Interviewer: This site mixes exposed hydrophobic side chains with many acidic groups and a few arginines, so a binder has to cover nonpolar surface while accommodating both kinds of charge. The target is a DUF3168 domain-containing protein from Nocardiaceae, and the binder is a helical minibinder of 68 residues.

The target sequence is: MTWQFPDAENVMCDLLDPIAPASTWLGDDWEKNLPQIQVNRIGGGLDPDEVTDTARLQVAVFAVNRAEVQRLNTLVRNAVREAEFSEVGGVQIDTTSEAIAGQQVPDSNPDDRRVISTYTLAFREQDL

The starting design is: MSERERREAELEKLRRIIERASRWIRELIELLRRAERYPREKALKLIAKDARRLAELRREFAEFVRRQ

Here is the predicted structure of the unmutated complex.
Amino acid sequence: MTWQFPDAENVMCDLLDPIAPASTWLGDDWEKNLPQIQVNRIGGGLDPDEVTDTARLQVAVFAVNRAEVQRLNTLVRNAVREAEFSEVGGVQIDTTSEAIAGQQVPDSNPDDRRVISTYTLAFREQDL
Amino acid sequence: MSERERREAELEKLRRIIERASRWIRELIELLRRAERYPREKALKLIAKDARRLAELRREFAEFVRRQ
């Protein structure tokens, strides 16, 4: 029995996988395997109270066109919002937030095939 | 989806989160009463933290209802 903080990237991938294949890696042929969601931890750590760990996660949604990417992004936002005080794959999620709302990639051609958002997920220690 | 439908969906989502938060607090209190494997001080801190978040969620819920 080991009390530890969960792997935030894995939990987010599990949460979002019903929406589209979610992973920390896109693969070489990602443009042929759309839609996809990429999840990467970009920050966070143990909260000042030392009982929760808050992960800052970048979530990129890739799809074949703008309408689809926006539709999937809405599903992602709703899934993260709904995840507060819930379980995914046996892992408890404390609180969630949307730190940066979805943004089109600034250097992209008018082909709006990706949206990048930043979320936080907080976790308590748990027996994993 | 209309603005009203979107707001109602948000209210229902918030209500579900509030219910889950309340349940987690009750479960932590039960864990405290049996407290062999979870540090009492950590459980008390989590209860306080969860209660603060629950208060925020309830305030948010009330605000959405008031802005009908």

How should we read the comparisons?

Designer: All structures and binding effects here are computed, and none has been checked by experiment. Each design adds binder mutations to the best design so far and is compared with it.

Interviewer: What does A21L, in the first helix, do?

Designer: It ranks higher and is carried forward. Both alanine and leucine rest against the target's F85, but the larger leucine probably covers the ring better. Elsewhere, the binder's R37 and Y38 gain hydrogen bonds to the target's W3 and E125, so the benefit may not be entirely local.

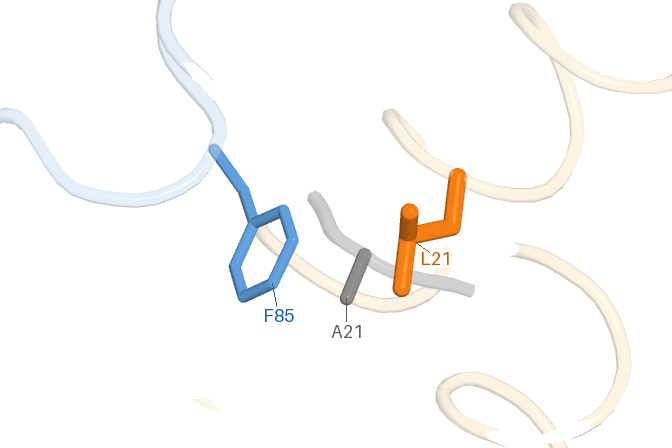
A21L is shown beside the target's F85, with the old side chain gray, the new one orange and target residues blue. Only one of the repeated predictions is pictured each time, with dashes for its possible hydrogen bonds; the text goes by what most predictions agree on, which may be fewer bonds.

Interviewer: And K42F, in the second helix?

Designer: That is predicted to weaken binding. Lysine lies against the target's V51 and forms a salt bridge with its E125, whereas phenylalanine keeps only the V51 contact. The lost charge need not be the cause, since a rigid ring may simply fit less well than a flexible chain.

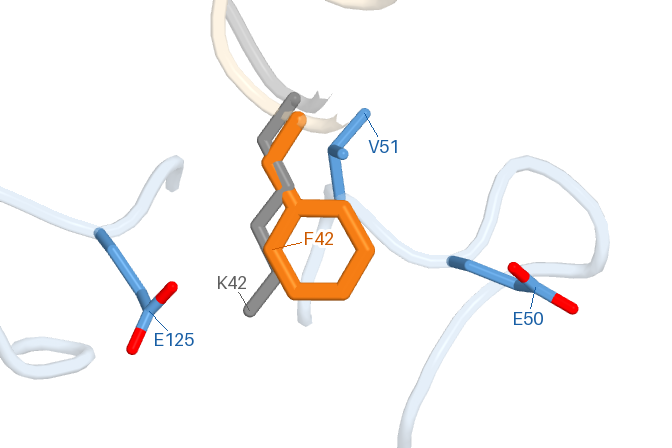
K42F is shown with the target's E50, V51 and E125.

Interviewer: How does R37K+L46K fare?

Designer: It ranks far lower. In the binder's loop, R37 touches the target's M1 and makes a backbone hydrogen bond to its W3, while L46, in the second helix, sits against the target's V51 and R124. The mutant cannot be placed reliably, so its contacts are unknown. A lysine between valine and arginine looks unfavorable, but the two mutations are not separated.

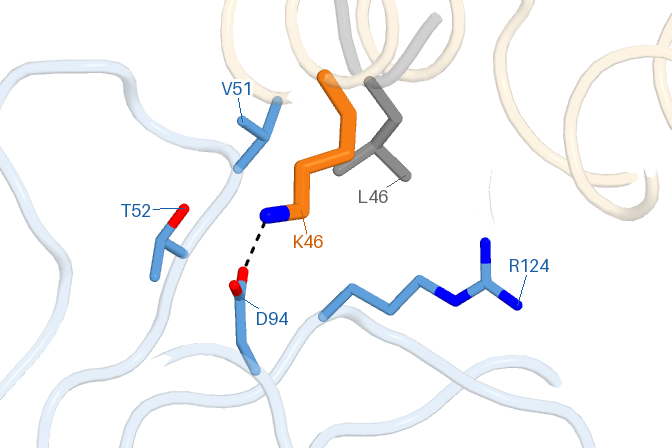
L46K is shown with the target's V51, T52, D94 and R124.

Interviewer: What about K13R+R37G?

Designer: This pair is predicted to strengthen binding, and it joins A21L in the best design so far. K13, in the first helix, merely sits near the like charge of the target's R81. Arginine still does, but also leans on R81, hydrogen bonds to its backbone and forms salt bridges with the target's E82 and E84. G37 gives up the old loop contacts and only grazes the target's W3. Either mutation could be responsible.

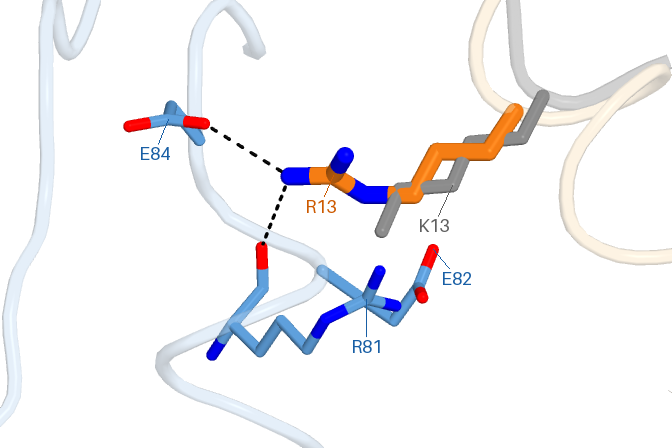
K13R is shown with the target's R81, E82 and E84.

Interviewer: Where does R13Y+K45H land?

Designer: About level, so it is not kept. Tyrosine preserves the packing and backbone hydrogen bond with the target's R81 but drops the salt bridges. In the second helix, H45 still touches the target's V51, without lysine's links to its D49 backbone and E50. The binder's R20 gains a salt bridge to the target's E82, which may compensate.

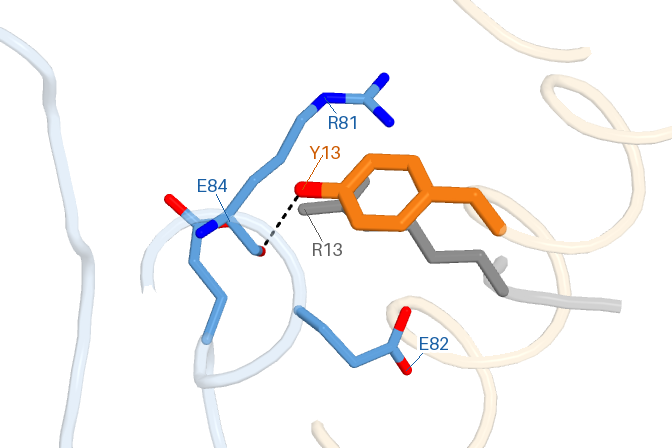
R13Y appears beside the target's R81, E82 and E84.

Interviewer: What comes of R20L+K42R?

Designer: The ranking hardly moves, and neither is adopted. R20, in the first helix, hydrogen bonds to the backbone of the target's F85 and touches its S86. Leucine rests on F85 instead, and the binder's R16 takes over the backbone bond. R42 reproduces lysine's contacts, so the interface seems to keep much the same chemistry.

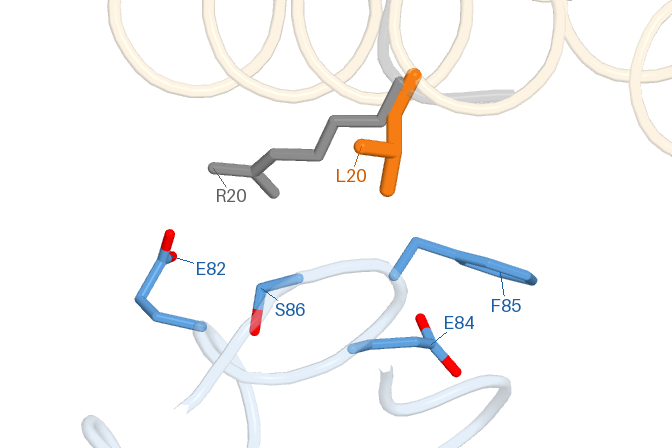
R20L is shown with the target's E82, E84, F85 and S86.

Interviewer: R53E reverses a charge in the second helix. What happens?

Designer: It is roughly equal by the score, and R53 stays. Both side chains lie against the target's F85, which suggests that this contact uses their carbon stems more than their charged tips.

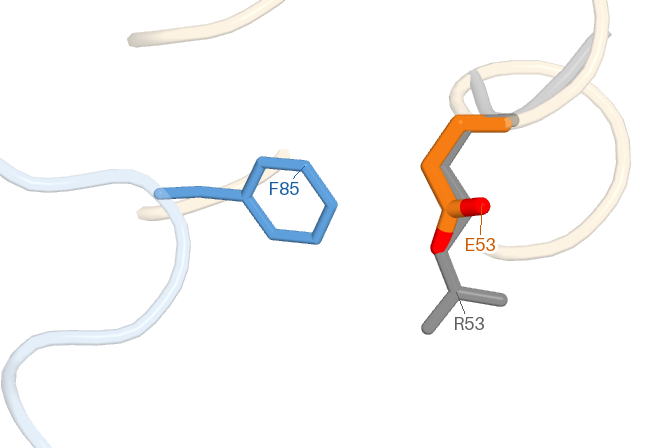
R53E is shown beside the target's F85.

Interviewer: And E36P+L46N?

Designer: That design is far inferior by the score. Loop residue E36 only brushes the target's M1, and proline has no lasting contact. N46 still reaches the target's V51 and R124, but puts a polar amide where leucine offers hydrocarbon. Shielding that amide from water is probably costly, though proline could also disturb the loop.

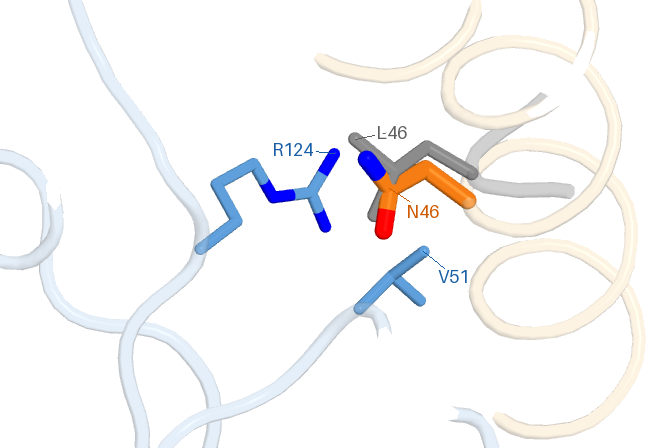
L46N is shown with the target's V51 and R124.

Interviewer: What does L46H do alone?

Designer: It is predicted to weaken binding greatly. Where leucine nestles against the target's V51 and R124, histidine leaves the binder with no dependable placement. This isolates position 46 as sensitive, and I infer that a polar ring is a poor substitute for a branched aliphatic chain there.

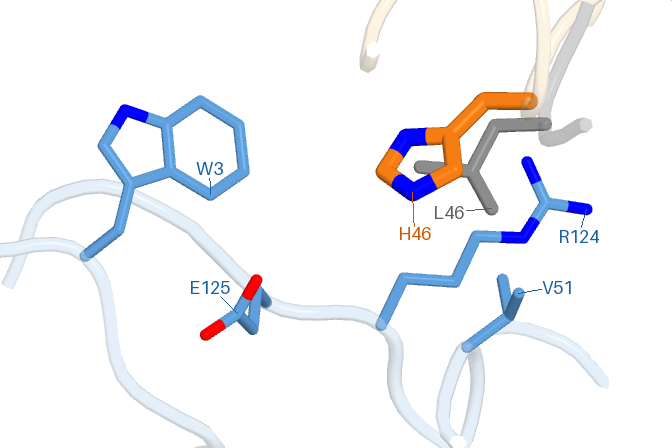
L46H is shown with the target's W3, V51, R124 and E125.

Interviewer: How about R13D+E27Y, both in the first helix?

Designer: It ranks lower. Aspartate loses all of arginine's contacts, plausibly because it is short and shares the charge of the target's E82 and E84. Position 27 trades a glancing contact with the target's Q92 for another with its W3. The binder's E10 and R16 also lose salt bridges, which points toward R13D without proving it responsible.

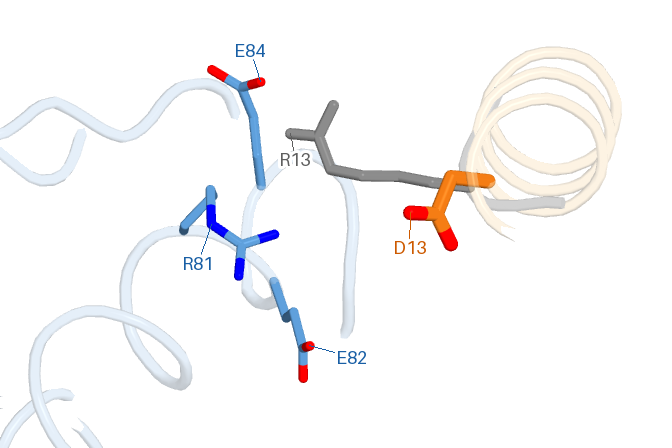
R13D is shown with the target's R81, E82 and E84.

Interviewer: What is the result for S22K?

Designer: Predicted binding is essentially unchanged, and S22 stays. Neither serine nor lysine at this first-helix position keeps in touch with the target, which probably explains the tie.

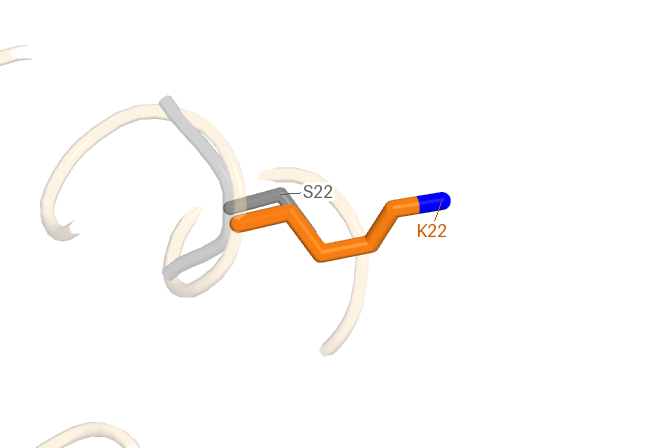
S22K is shown with no target residue near enough to draw.

Interviewer: And the two charge reversals of E10R+K42E?

Designer: Together they rank far lower. E10, in the first helix, pairs with the target's R81, while R10 finds no stable partner. E42 leaves the target's V51 and puts a negative charge beside its E125, where lysine forms a salt bridge. Repulsion and lost packing are plausible causes, but each mutation's share is unknown.

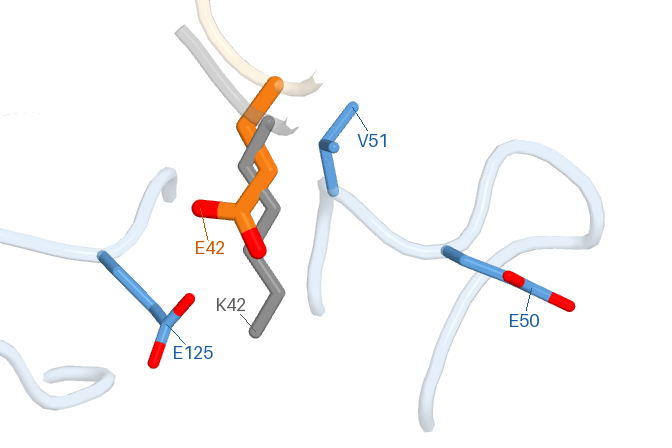
K42E is shown with the target's E50, V51 and E125.

Interviewer: What about E10D?

Designer: It ties with the best design so far and is not kept. Aspartate is shorter than glutamate but still forms the salt bridge with the target's R81, so either acid appears to serve.

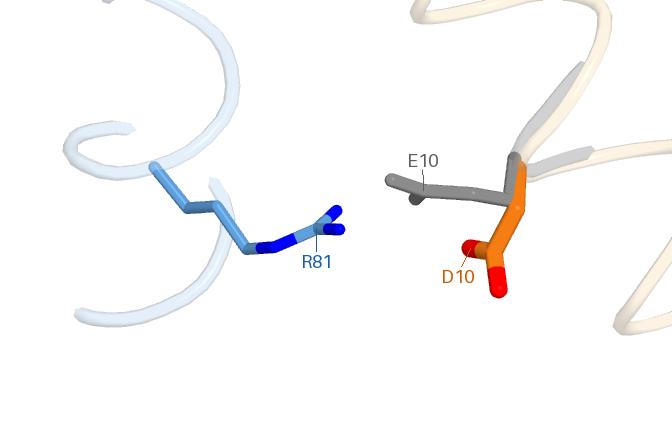
E10D is shown beside the target's R81.

Interviewer: How does E10A+L31K compare?

Designer: It is inferior by the score. Alanine gives up the salt bridge to the target's R81. Late in the first helix, K31 touches the target's W3 as leucine does, though a charged chain may suit that indole less well. Either change could account for the drop.

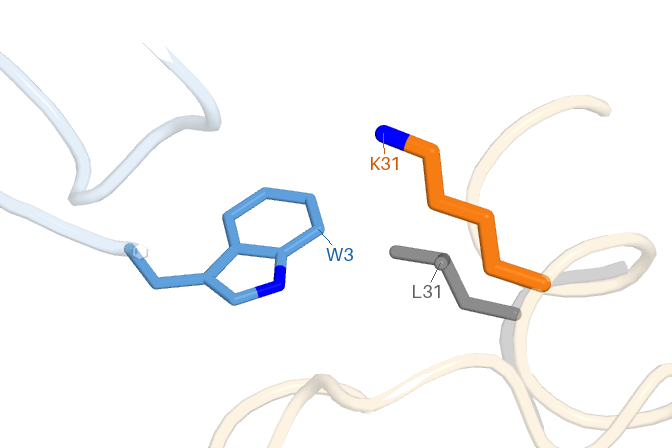
L31K is shown beside the target's W3.

Interviewer: What happens with W24I+Y38P?

Designer: Binding is predicted to weaken sharply, and the binder sits differently. W24, in the first helix, spans the target's F85, Q92 and R124, whereas isoleucine meets its V51 and R124. Loop residue Y38 lies against the target's W3 and E125 and hydrogen bonds to the latter, and proline keeps none of this. The broad rings may help set the binder's orientation, but neither is changed alone.

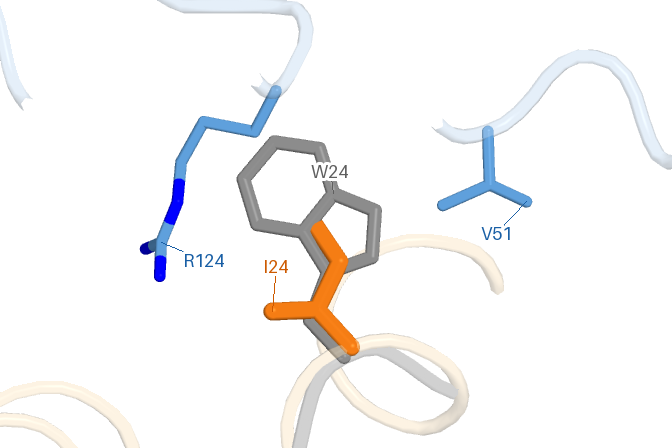
W24I is shown with the target's V51 and R124, the old binder superimposed on the new pose.

Interviewer: And K42M?

Designer: It ranks about the same, so lysine stays. Methionine keeps the contact with the target's V51 and loses the salt bridge to its E125, just as phenylalanine does. Their different outcomes suggest that the bridge is dispensable and that shape or flexibility matters, although new bonds from the binder's R20 to the target's E82 may help here.

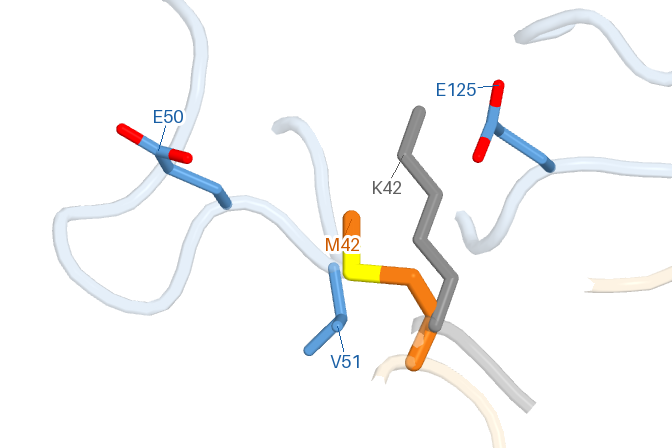
K42M is shown with the target's E50, V51 and E125.

Interviewer: What does R13Y do by itself?

Designer: It leaves predicted binding about where it is and is not adopted. Tyrosine again holds the target's R81 through packing and a backbone hydrogen bond, while the binder's R20 picks up the target's E82. Since Y13 and D13 both lose the salt bridges, reaching R81 may be the more useful feature.

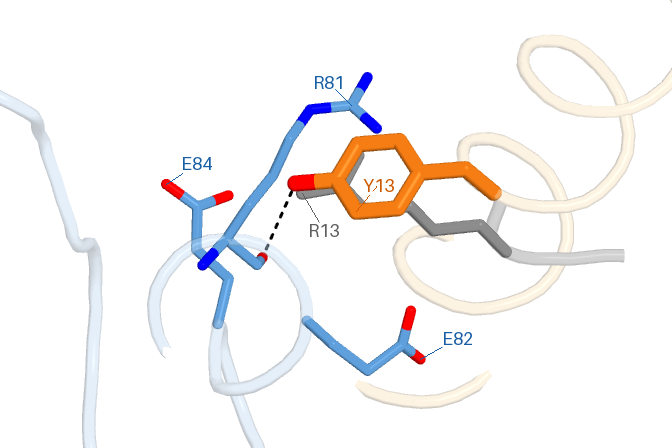
R13Y is shown with the target's R81, E82 and E84.

Interviewer: How does K49R, in the second helix, fare?

Designer: It comes out even by the score, and K49 stays. Arginine keeps the salt bridge to the target's D49 and the hydrogen bond to its T52. It adds a bridge to the target's D94 but approaches its positive R124, and the binder's K45 loses its own bridge. These effects may cancel.

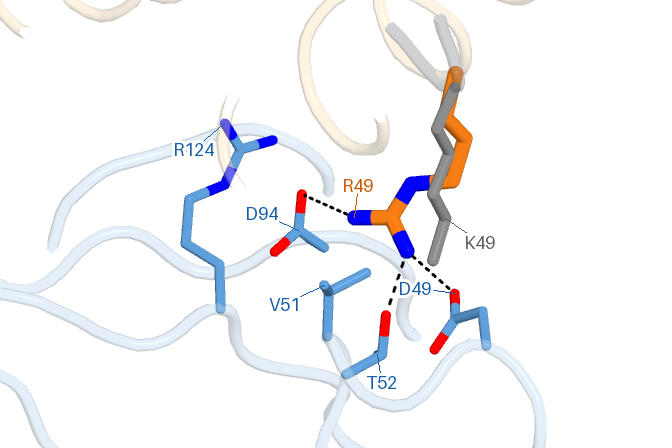
K49R is shown with the target's D49, V51, T52, D94 and R124.

Interviewer: What about K45L+K49F?

Designer: That design ranks lower. Both new side chains touch the target's V51, and F49 also lies against its D49 and T52, but the lysines' salt bridges and hydrogen bonds to this loop disappear. Nonpolar contact seems a poor exchange on such an acidic surface, though the two mutations cannot be weighed separately.

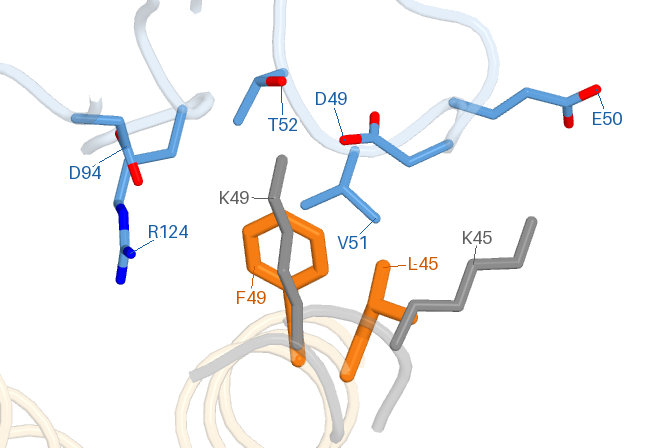
K45L+K49F is shown with the target's D49, E50, V51, T52, D94 and R124.

Interviewer: Which design is best overall?

Designer: The one carrying K13R+A21L+R37G. It ranks far higher than the start, and its interface is predicted with confidence.

Its sequence is: MSERERREAELERLRRIIERLSRWIRELIELLRRAEGYPREKALKLIAKDARRLAELRREFAEFVRRQ

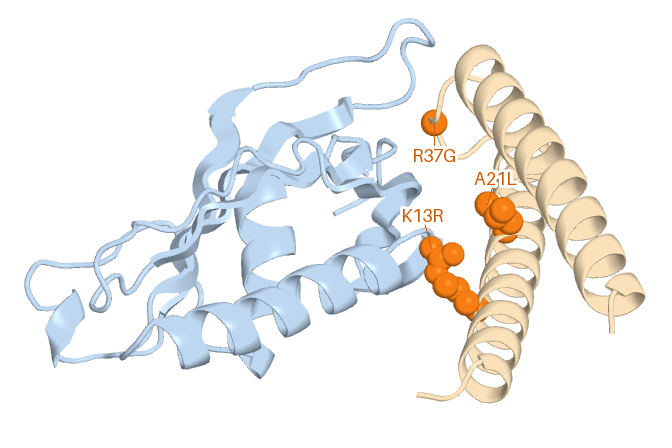
The final complex has the target in pale blue and the binder in pale orange, with side chains that differ from the start as orange spheres.

Interviewer: So what does this target want from a binder?

Designer: The predictions favor a hydrophobic center with polar edges. The clearest evidence supports leucine at binder position 21, on the target's F85, and at 46, against its V51 and R124. Paired mutations also argue, less directly, for keeping the binder's aromatic W24 across the target's F85 and R124, and its L31 and Y38 around the target's W3.

At the edges, they favor arginine or tyrosine at binder position 13 and an acid at 10, both reaching the target's R81. Position 42 suits a flexible chain such as lysine or methionine, and 45 and 49 suit polar side chains facing the target's acidic loop, with lysine or arginine at 49. Binder positions 20, 22 and 53 tolerate the substitutions seen, and 37 accepts glycine.

The predictions disfavor polar or charged replacements at 46 and phenylalanine at 42. With less certainty, since those mutations come in pairs, they also disfavor acids at 13 or 42, removing the rings at 24 and 38 together, and making both 45 and 49 nonpolar.